Q: What is the target?

A: It is 4a-hydroxytetrahydrobiopterin dehydratase from Streptomycetaceae, possibly just one domain. The site is mostly helical, bordered by loops that include the N-terminus.

Q: Here is the target sequence: MRDRPLDEDAVTQALTTLPGWSRTGDALTAEYRGDRARAVELYASIAALEDSADHHATVEITYNRVGFTLSTHDSGDRITWRDTDLAHRLGETCAAHGFTPRPPARGGTL

And the starting binder, a nanobody: QVQLVESGGGLVQVGGSLRLSCVVSGSISDILAMGWYRQAPGKRREMVADIGRYGTASYAGSVKGRFTISRDNAKKTSYLQMNNVKPEDTGVYYCRLYSGDSYWGQGTQVTVSS

A model of the two together, with the target as the first chain:
């Protein structure tokens, strides 16, 4: 295992600097929203970023929403520095294309 | 080529302080995290502290509250501030670079004496 999994305290600390991101099981997740017309260029930038980092999120694109799920397969699908670092860079890339993070939906408060 | 050069090791009295530095040189553009490991004679190399690009730090339990890791991204440098050192902190301290692969420095000796 090449990358060391982060302990709970480190993940909690990392999330304090990652607005819109949360822990879902053993992954980091977020959803960004912006202008549908810019979604394609955003994904092109994301793909280039992920390829250069040699680390890839699961990316879901629905109209004007872009969702991310991050974990490190080499570490047993755990959260590593690769995940927290890429989450920051994805957020910066989204912001550069006018996409902003959305908080998770709450069941009873639609 | 990527090179990691540690400095700041040496002899320090129990309860004293020491600051280690690790400078990264060469063609590397994507430093994900930087860390410090140590190895005492007859023991395996163990993690001491590491820090991500955006300032999140993680520490071994034995050094929490006594050691502080920091980094200067512009200088490609990490620092390990060692306070209130104990004899158990004696060992060779290695800088580690996380960038897809791991890169290691040659190590710097820290010896805690009473």
């Amino acid at each position: 295992m090449r990358d060391r999994p982060l302990d709970e305290d480190a993940v909690t600390q990392a999330l304090t600097t990652l607005p819109g991101w949360s822990r879902t099981g053993d992954a980091l997740t977020a959803e960004y929203r912006g202008d549908r017309a810019r979604a394609v260029e955003l994904y092109a930038s994301i793909a280039a970023l992920e390829d250069s980092a040699d680390h890839h999120a699961t990316v879901e694109i629905t109209y004007n929403r872009v969702g991310f799920t991050l974990s490190t397969h080499d570490s047993g699908d755990r959260i590593t520095w690769r995940d927290t670092d890429l989450a920051h860079r994805l957020g910066e890339t989204c912001a550069a294309h006018g996409f902003t993070p959305r908080p998770p939906a709450r069941g009873g408060t639609l | 080529q990527v090179q990691l050069v540690e400095s700041g090791g040496g002899l320090v009295q129990v309860g004293g302080s020491l600051r280690l530095s690790c400078v990264v040189s060469g063609s590397i553009s994507d430093i994900l995290a930087m860390g410090w490991y140590r190895q005492a004679p007859g023991k395996r190399r163990e993690m001491v502290a590491d820090i991500g690009r955006y300032g999140t730090a993680s520490y071994a339990g034995s050094v929490k509250g006594r050691f502080t890791i920091s980094r200067d991204n512009a200088k490609k440098t990490s620092y390990l501030q060692m306070n209130n050192v104990k004899p158990e902190d004696t060992g060779v301290y290695y800088c580690r670079l996380y960038s897809g692969d791991s890169y290691w420095g040659q190590g710097t000796q820290v010896t805690v004496s009473s």

How do they meet?

A: All structures and binding effects here are computed, not measured. Numbering is sequential along each chain, with no antibody scheme. The binder's Leu32, Ala33, Asp50 and Thr56 gather around target Trp81, while its Asp50 and Arg53 form salt bridges with target Arg4 and Asp85, respectively. Each variant alters the working design, meaning the best binder so far.

Q: Briefly: Gly52→Lys, Arg53→His, Thr56→Ser and Gly100→His, and binding?

A: They are predicted to impair it greatly. No reliable complex emerges, so the new contacts are unknown. Losing Arg53's salt bridge may matter, as may crowding a lysine beside target Trp81.

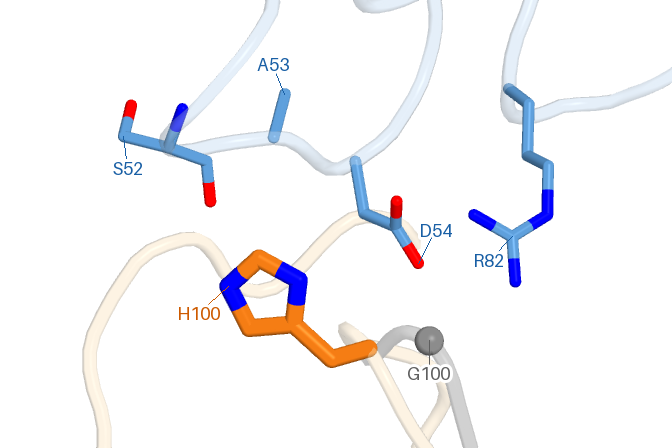
Gly100→His, overlaid on the earlier pose near target Ser52, Asp54 and Arg82, with the old residue gray, the new orange and the target's blue. Only one of the repeated predictions is pictured each time, with dashes for its possible hydrogen bonds; a bond that most other predictions lack is treated as absent in the text.

Q: Are Asp30→Leu, Tyr54→Arg, Gly100→Asp and Asp101→Asn expected to enhance or reduce affinity?

A: They are expected to do neither, so the working design stays. In CDR2, Arg54 keeps the tyrosine's contact with target His88 and trades packing against target Asp85 for a salt bridge to target Glu92. In CDR3, the backbone hydrogen bond to target Arg82 passes from position 100 to Ser99. These exchanges may cancel out.

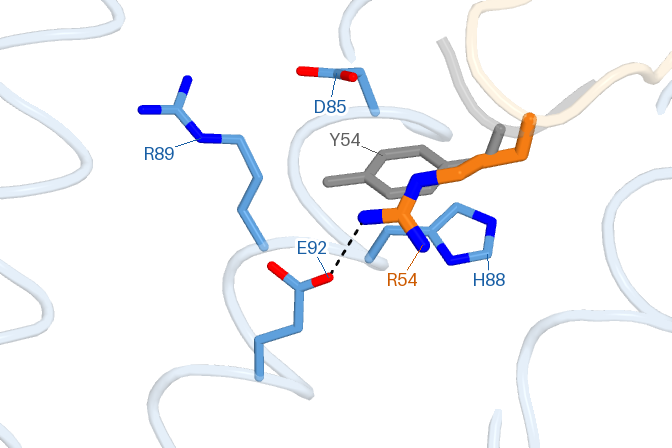
Tyr54→Arg beside target Asp85, His88, Arg89 and Glu92.

Q: Are Leu32→Ile, Arg53→His, Ala57→Tyr and Ser58→Arg harmful or helpful?

A: Very harmful, apparently: the prediction cannot place the binder with confidence. Histidine, shorter and mostly neutral, probably replaces Arg53 poorly against target Asp85, and Arg58 would bring positive charge near target Arg4.

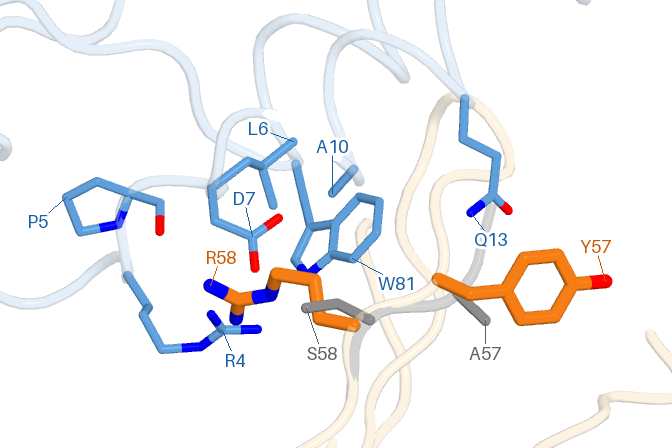
Ser58→Arg and Ala57→Tyr, overlaid on the earlier pose near target Arg4, Asp7 and Gln13.

Q: Rate Asp50→Arg, Arg53→Asn, Ser58→Asp and Gly100→Asp as a modification.

A: Most likely very harmful to predicted binding, with no dependable docking. The binder's Asp50 pairs with target Arg4 and hydrogen-bonds to target Trp81, so reversing its charge could turn attraction into repulsion. Arg53's charge disappears too, so the blame cannot be assigned.

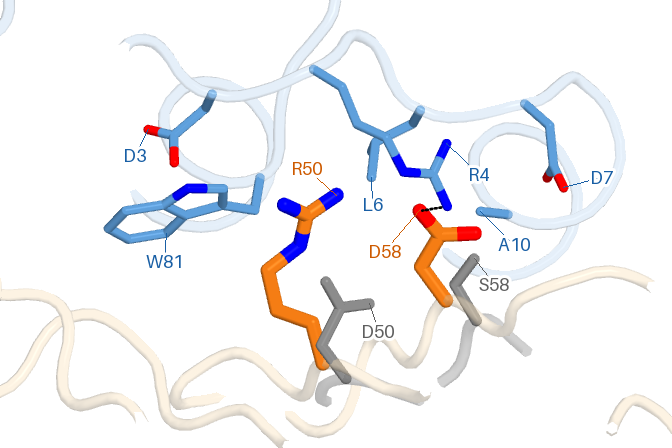
Ser58→Asp and Asp50→Arg with target Arg4, Asp7 and Trp81.

Q: Does Ser102→Thr make this a better binder?

A: No, it is predicted to be far worse, with no settled binding position. Ser102, in CDR3, has no stable contact with the target, and threonine adds only a methyl group. The contacts do not explain this result.

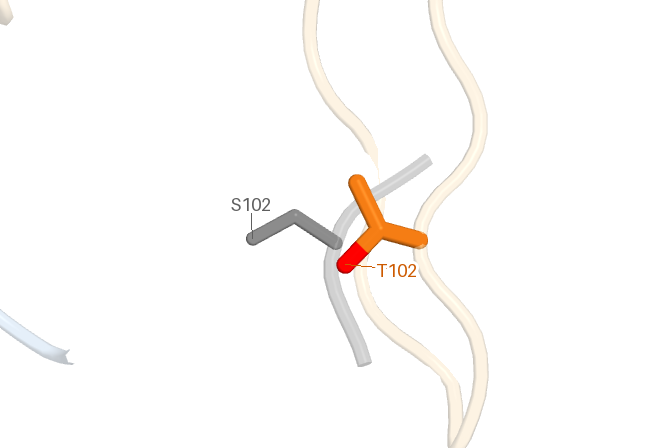
Ser102→Thr, with no target residue near enough to draw.

Q: How would binding shift with Arg53→Gln, Tyr54→Ser, Ala57→Asn and Gly100→Asp?

A: It is expected to weaken sharply, and the binder's placement becomes uncertain. Glutamine cannot form Arg53's salt bridge, and serine is probably too small to cover target Asp85 and His88 as the tyrosine does.

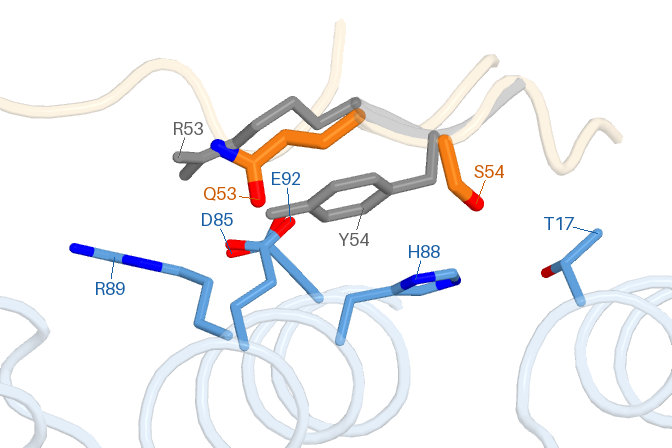
Tyr54→Ser and Arg53→Gln, overlaid on the earlier pose near target Asp85, His88 and Arg89.

Q: Briefly: Asp50→Ala, Gly55→Ala, Ser58→Pro and Asp101→Gly, and binding?

A: They severely impair modelled binding, leaving no trustworthy complex. Alanine lacks the carboxylate with which Asp50 holds target Arg4 and Trp81. Replacing a glycine and adding a proline might also strain the CDR2 backbone.

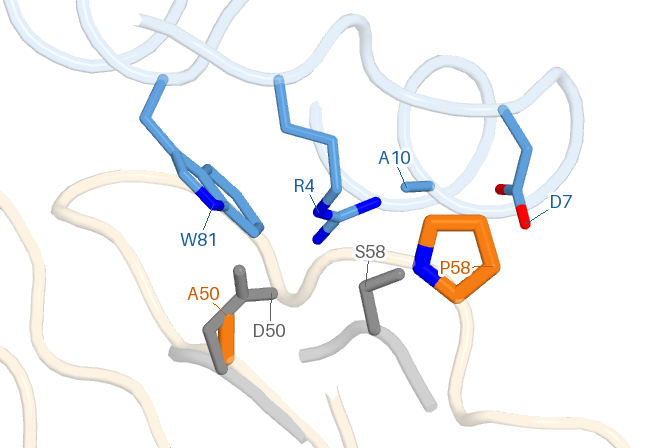
Ser58→Pro and Asp50→Ala, overlaid on the earlier pose near target Arg4, Ala10 and Trp81.

Q: Is Leu32→Ile alone expected to enhance or reduce affinity?

A: It is expected to enhance it greatly, and this becomes the working design. Both side chains, in CDR1, rest against target Trp81, Arg82 and Asp85, so no new partner explains the gain. Isoleucine branches nearer the backbone and may fit more snugly. Its earlier appearance in a losing variant shows how companions can hide a useful substitution.

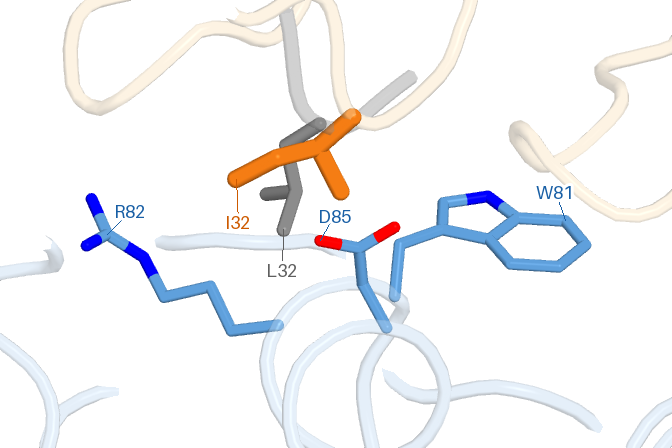
Leu32→Ile against target Trp81, Arg82 and Asp85.

Q: Are Ile32→Leu, Ala33→Ile, Ser58→His and Gly100→Ser harmful or helpful?

A: Very harmful, by prediction, and no convincing arrangement appears. The variant surrenders Ile32, adds bulk where Ala33 already meets target Trp81, and replaces Ser58, which in the working design hydrogen-bonds to target Arg4. Any of these could contribute.

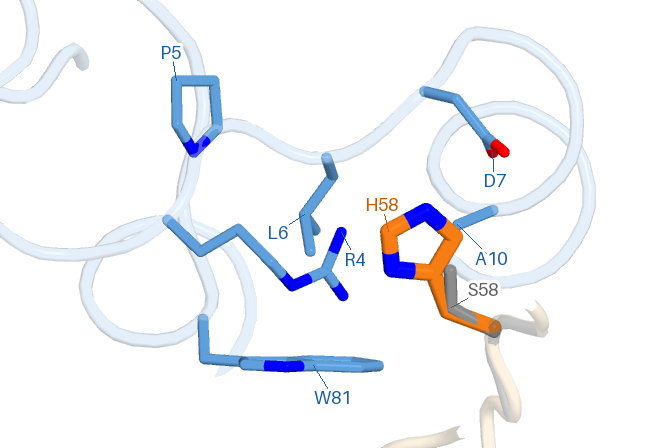
Ser58→His, overlaid on the earlier pose near target Arg4, Asp7 and Trp81.

Q: Rate Ile31→Leu, Ile51→Thr, Tyr98→Ile and Gly100→Arg.

A: Most likely beneficial to predicted binding, and all four join the working design. Where Gly100 only grazes target Arg82, the long Arg100 hydrogen-bonds to the backbone of target Asp51 and Ser52 and lies against target Asp54. Ile98 settles against target Arg82, whereas the tyrosine merely brushes target Asp3 and Arg4. The binder's Ser99 also gains a backbone hydrogen bond to target Arg82. Positions 31 and 51 make little contact, so CDR3 is the likelier source of the gain.

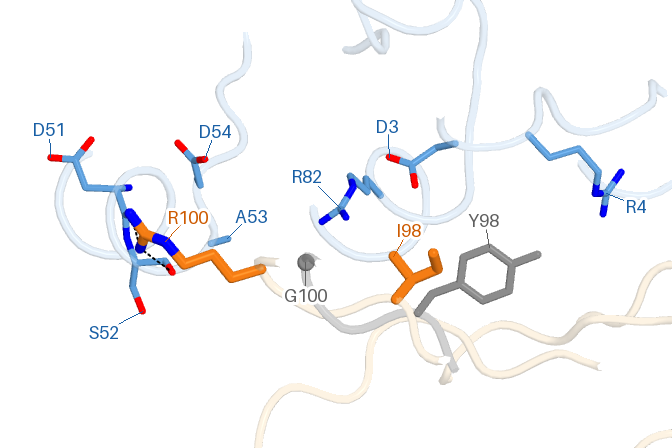
Gly100→Arg and Tyr98→Ile with target Asp51, Ser52, Asp54 and Arg82.

Q: Does Arg100→Thr make it a better binder?

A: No, predicted binding is about the same, and Arg100 stays. Threonine gives up the contacts with target Asp51, Ser52 and Asp54 but makes a backbone hydrogen bond to target Arg82. The arginine's reach therefore seems dispensable.

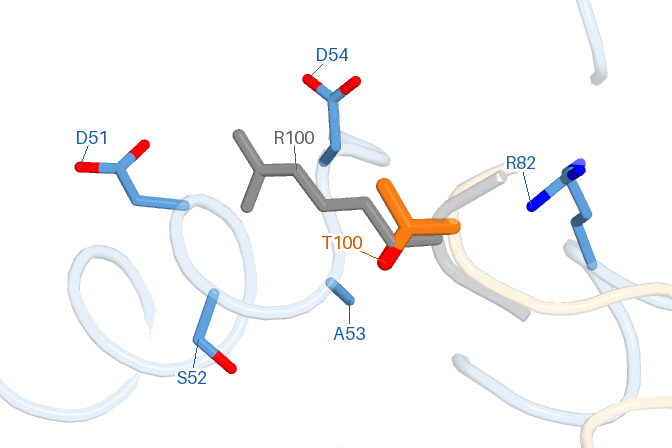
Arg100→Thr near target Asp51, Ser52, Asp54 and Arg82.

Q: How would binding shift with Thr56→Ser, Ala57→Thr, Arg96→Leu and Asp101→Asn?

A: It is predicted to strengthen, and all four are carried forward. The smaller Ser56 stays against target Trp81, exchanging packing on target Ala10 and Gln13 for a hydrogen bond to the backbone of target Ala14. Thr57 makes a backbone hydrogen bond to target Gln13, and the binder's Arg100 and Ser102 gain hydrogen bonds to target Arg82. Together these seem to outweigh losing Arg96's hold on target Met1 and Ser58's bond to target Arg4.

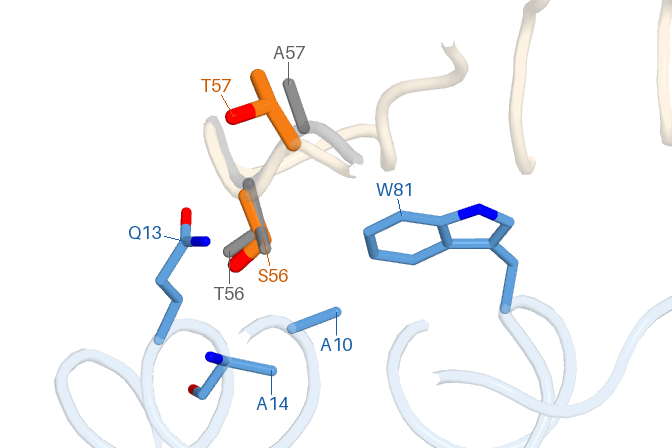
Thr56→Ser and Ala57→Thr beside target Ala10, Gln13, Ala14 and Trp81.

Q: Briefly: Asp30→Lys, Ile32→Thr, Arg53→Ser and Thr57→Asn, and binding?

A: They impair computed binding. The binder's Asp30 pairs with target Arg89 but sits near the like charge of target Asp85, and lysine merely inverts that compromise. The polar Thr32 loses packing against target Trp81, while Ser53 offers target Asp85 a hydrogen bond instead of a salt bridge. Those losses are plausible causes, since Asn57 keeps the backbone bond to target Gln13.

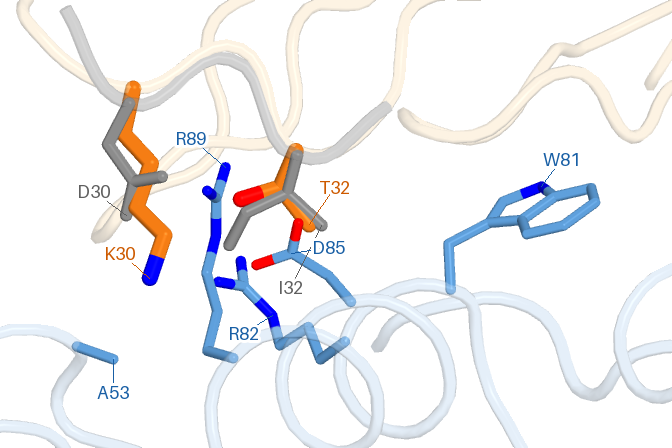
Ile32→Thr and Asp30→Lys with target Trp81, Asp85 and Arg89.

Q: Are Ser56→Leu, Ser58→Met, Ile98→Met and Asn101→Glu expected to enhance or reduce affinity?

A: They are expected to reduce it greatly. Packing actually spreads: Leu56 reaches target Gln13, Met58 target Leu6 and Ala10, and Met98 target Asp3 and Trp81. But the hydrogen bonds from Ser56 to target Ala14 and from Thr57 to target Gln13 vanish. Extra hydrophobic contact seems a poor replacement for them.

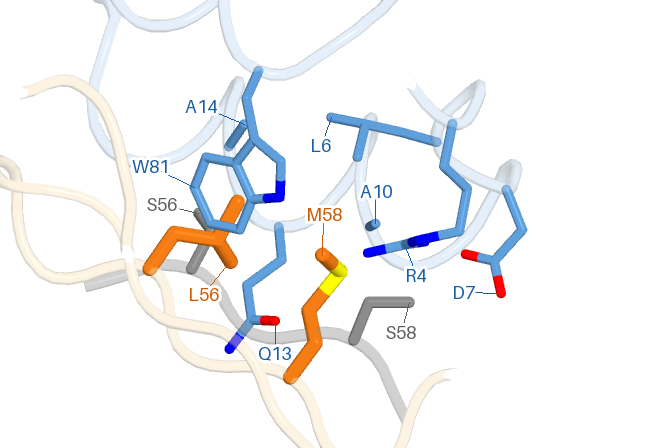
Ser56→Leu and Ser58→Met among target Leu6, Ala10, Gln13, Ala14 and Trp81.

Q: Are Ala33→Leu, Arg53→Pro, Tyr54→Asp and Ser58→Pro harmful or helpful?

A: Very harmful, apparently, with no credible complex predicted. Target Asp85 would lose its partner Arg53 and face a negative Asp54 on the binder. The prolines may also distort CDR2, and Leu33 may crowd target Trp81.

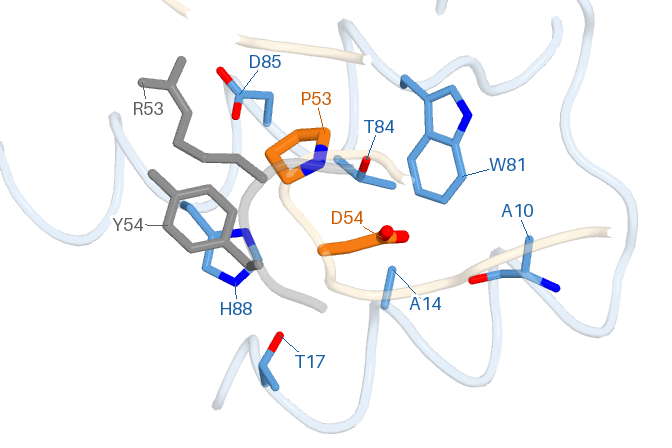
Tyr54→Asp and Arg53→Pro, overlaid on the earlier pose near target Trp81, Asp85 and His88.

Q: Rate Ile32→Leu, Thr51→Ile, Ser56→Val and Ile98→Tyr.

A: Most likely harmful to modelled binding. Leu32 here lacks the isoleucine's contact with target Trp81, and Val56 packs more widely but has no hydroxyl for the backbone of target Ala14. Tyr98 lies against target Asp3 and Trp81 instead of target Arg82, which also loses its hydrogen bonds from the binder's Arg100 and Ser102. The cost may be shared.

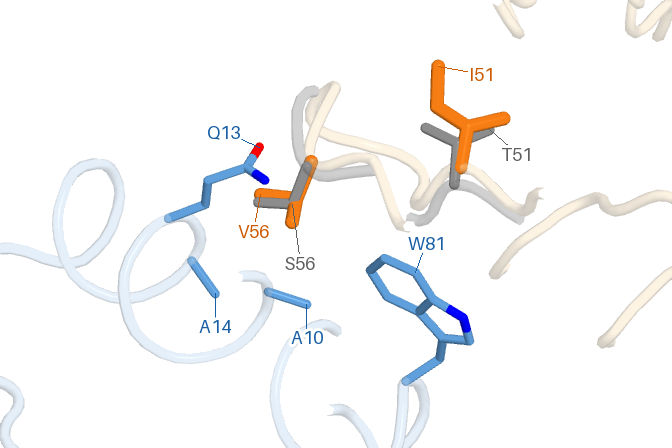
Ser56→Val and Thr51→Ile near target Ala10, Gln13, Ala14 and Trp81.

Q: Which design is best overall?

A: The one carrying Ile31→Leu, Leu32→Ile, Ile51→Thr, Thr56→Ser, Ala57→Thr, Arg96→Leu, Tyr98→Ile, Gly100→Arg and Asp101→Asn, which is predicted to bind far better than the start, with a confidently modelled interface.

Its sequence is: QVQLVESGGGLVQVGGSLRLSCVVSGSISDLIAMGWYRQAPGKRREMVADTGRYGSTSYAGSVKGRFTISRDNAKKTSYLQMNNVKPEDTGVYYCLLISRNSYWGQGTQVTVSS

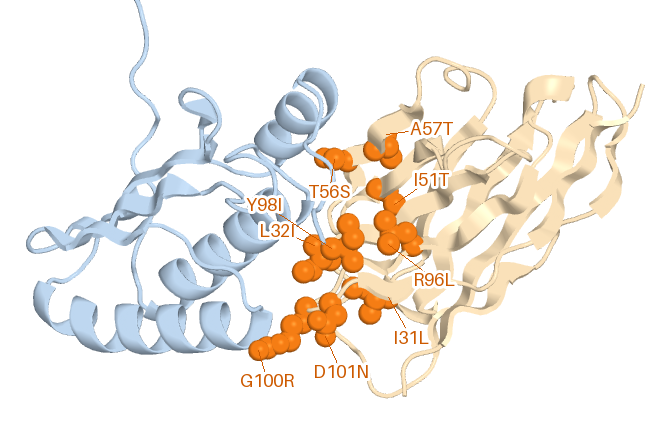
The final complex, with the target pale blue, the binder pale orange and side chains that differ from the start as orange spheres.

Q: What does this target want from a binder?

A: The predictions favor a close fit around target Trp81, provided by the binder's Ile32, a small Ala33 and Asp50. Only the isoleucine's benefit is isolated; the rest is inferred from contacts and grouped substitutions. They also favor complementary charges, with Asp50 facing target Arg4 and Arg53 facing target Asp85.

Along the target helix bearing Gln13 and Ala14, they favor a small, polar Ser56 and a backbone hydrogen bond from position 57. Around target Arg82, they favor Ile98 packing and CDR3 hydrogen bonds, with arginine or threonine serving about equally at 100.

They argue against removing the salt bridges at binder positions 50 and 53, enlarging 33, making 56 hydrophobic or putting prolines in CDR2. Every variant replacing Ser58 fares far worse, though always alongside other substitutions, and Ser102→Thr does so alone, so both serines look best left in place.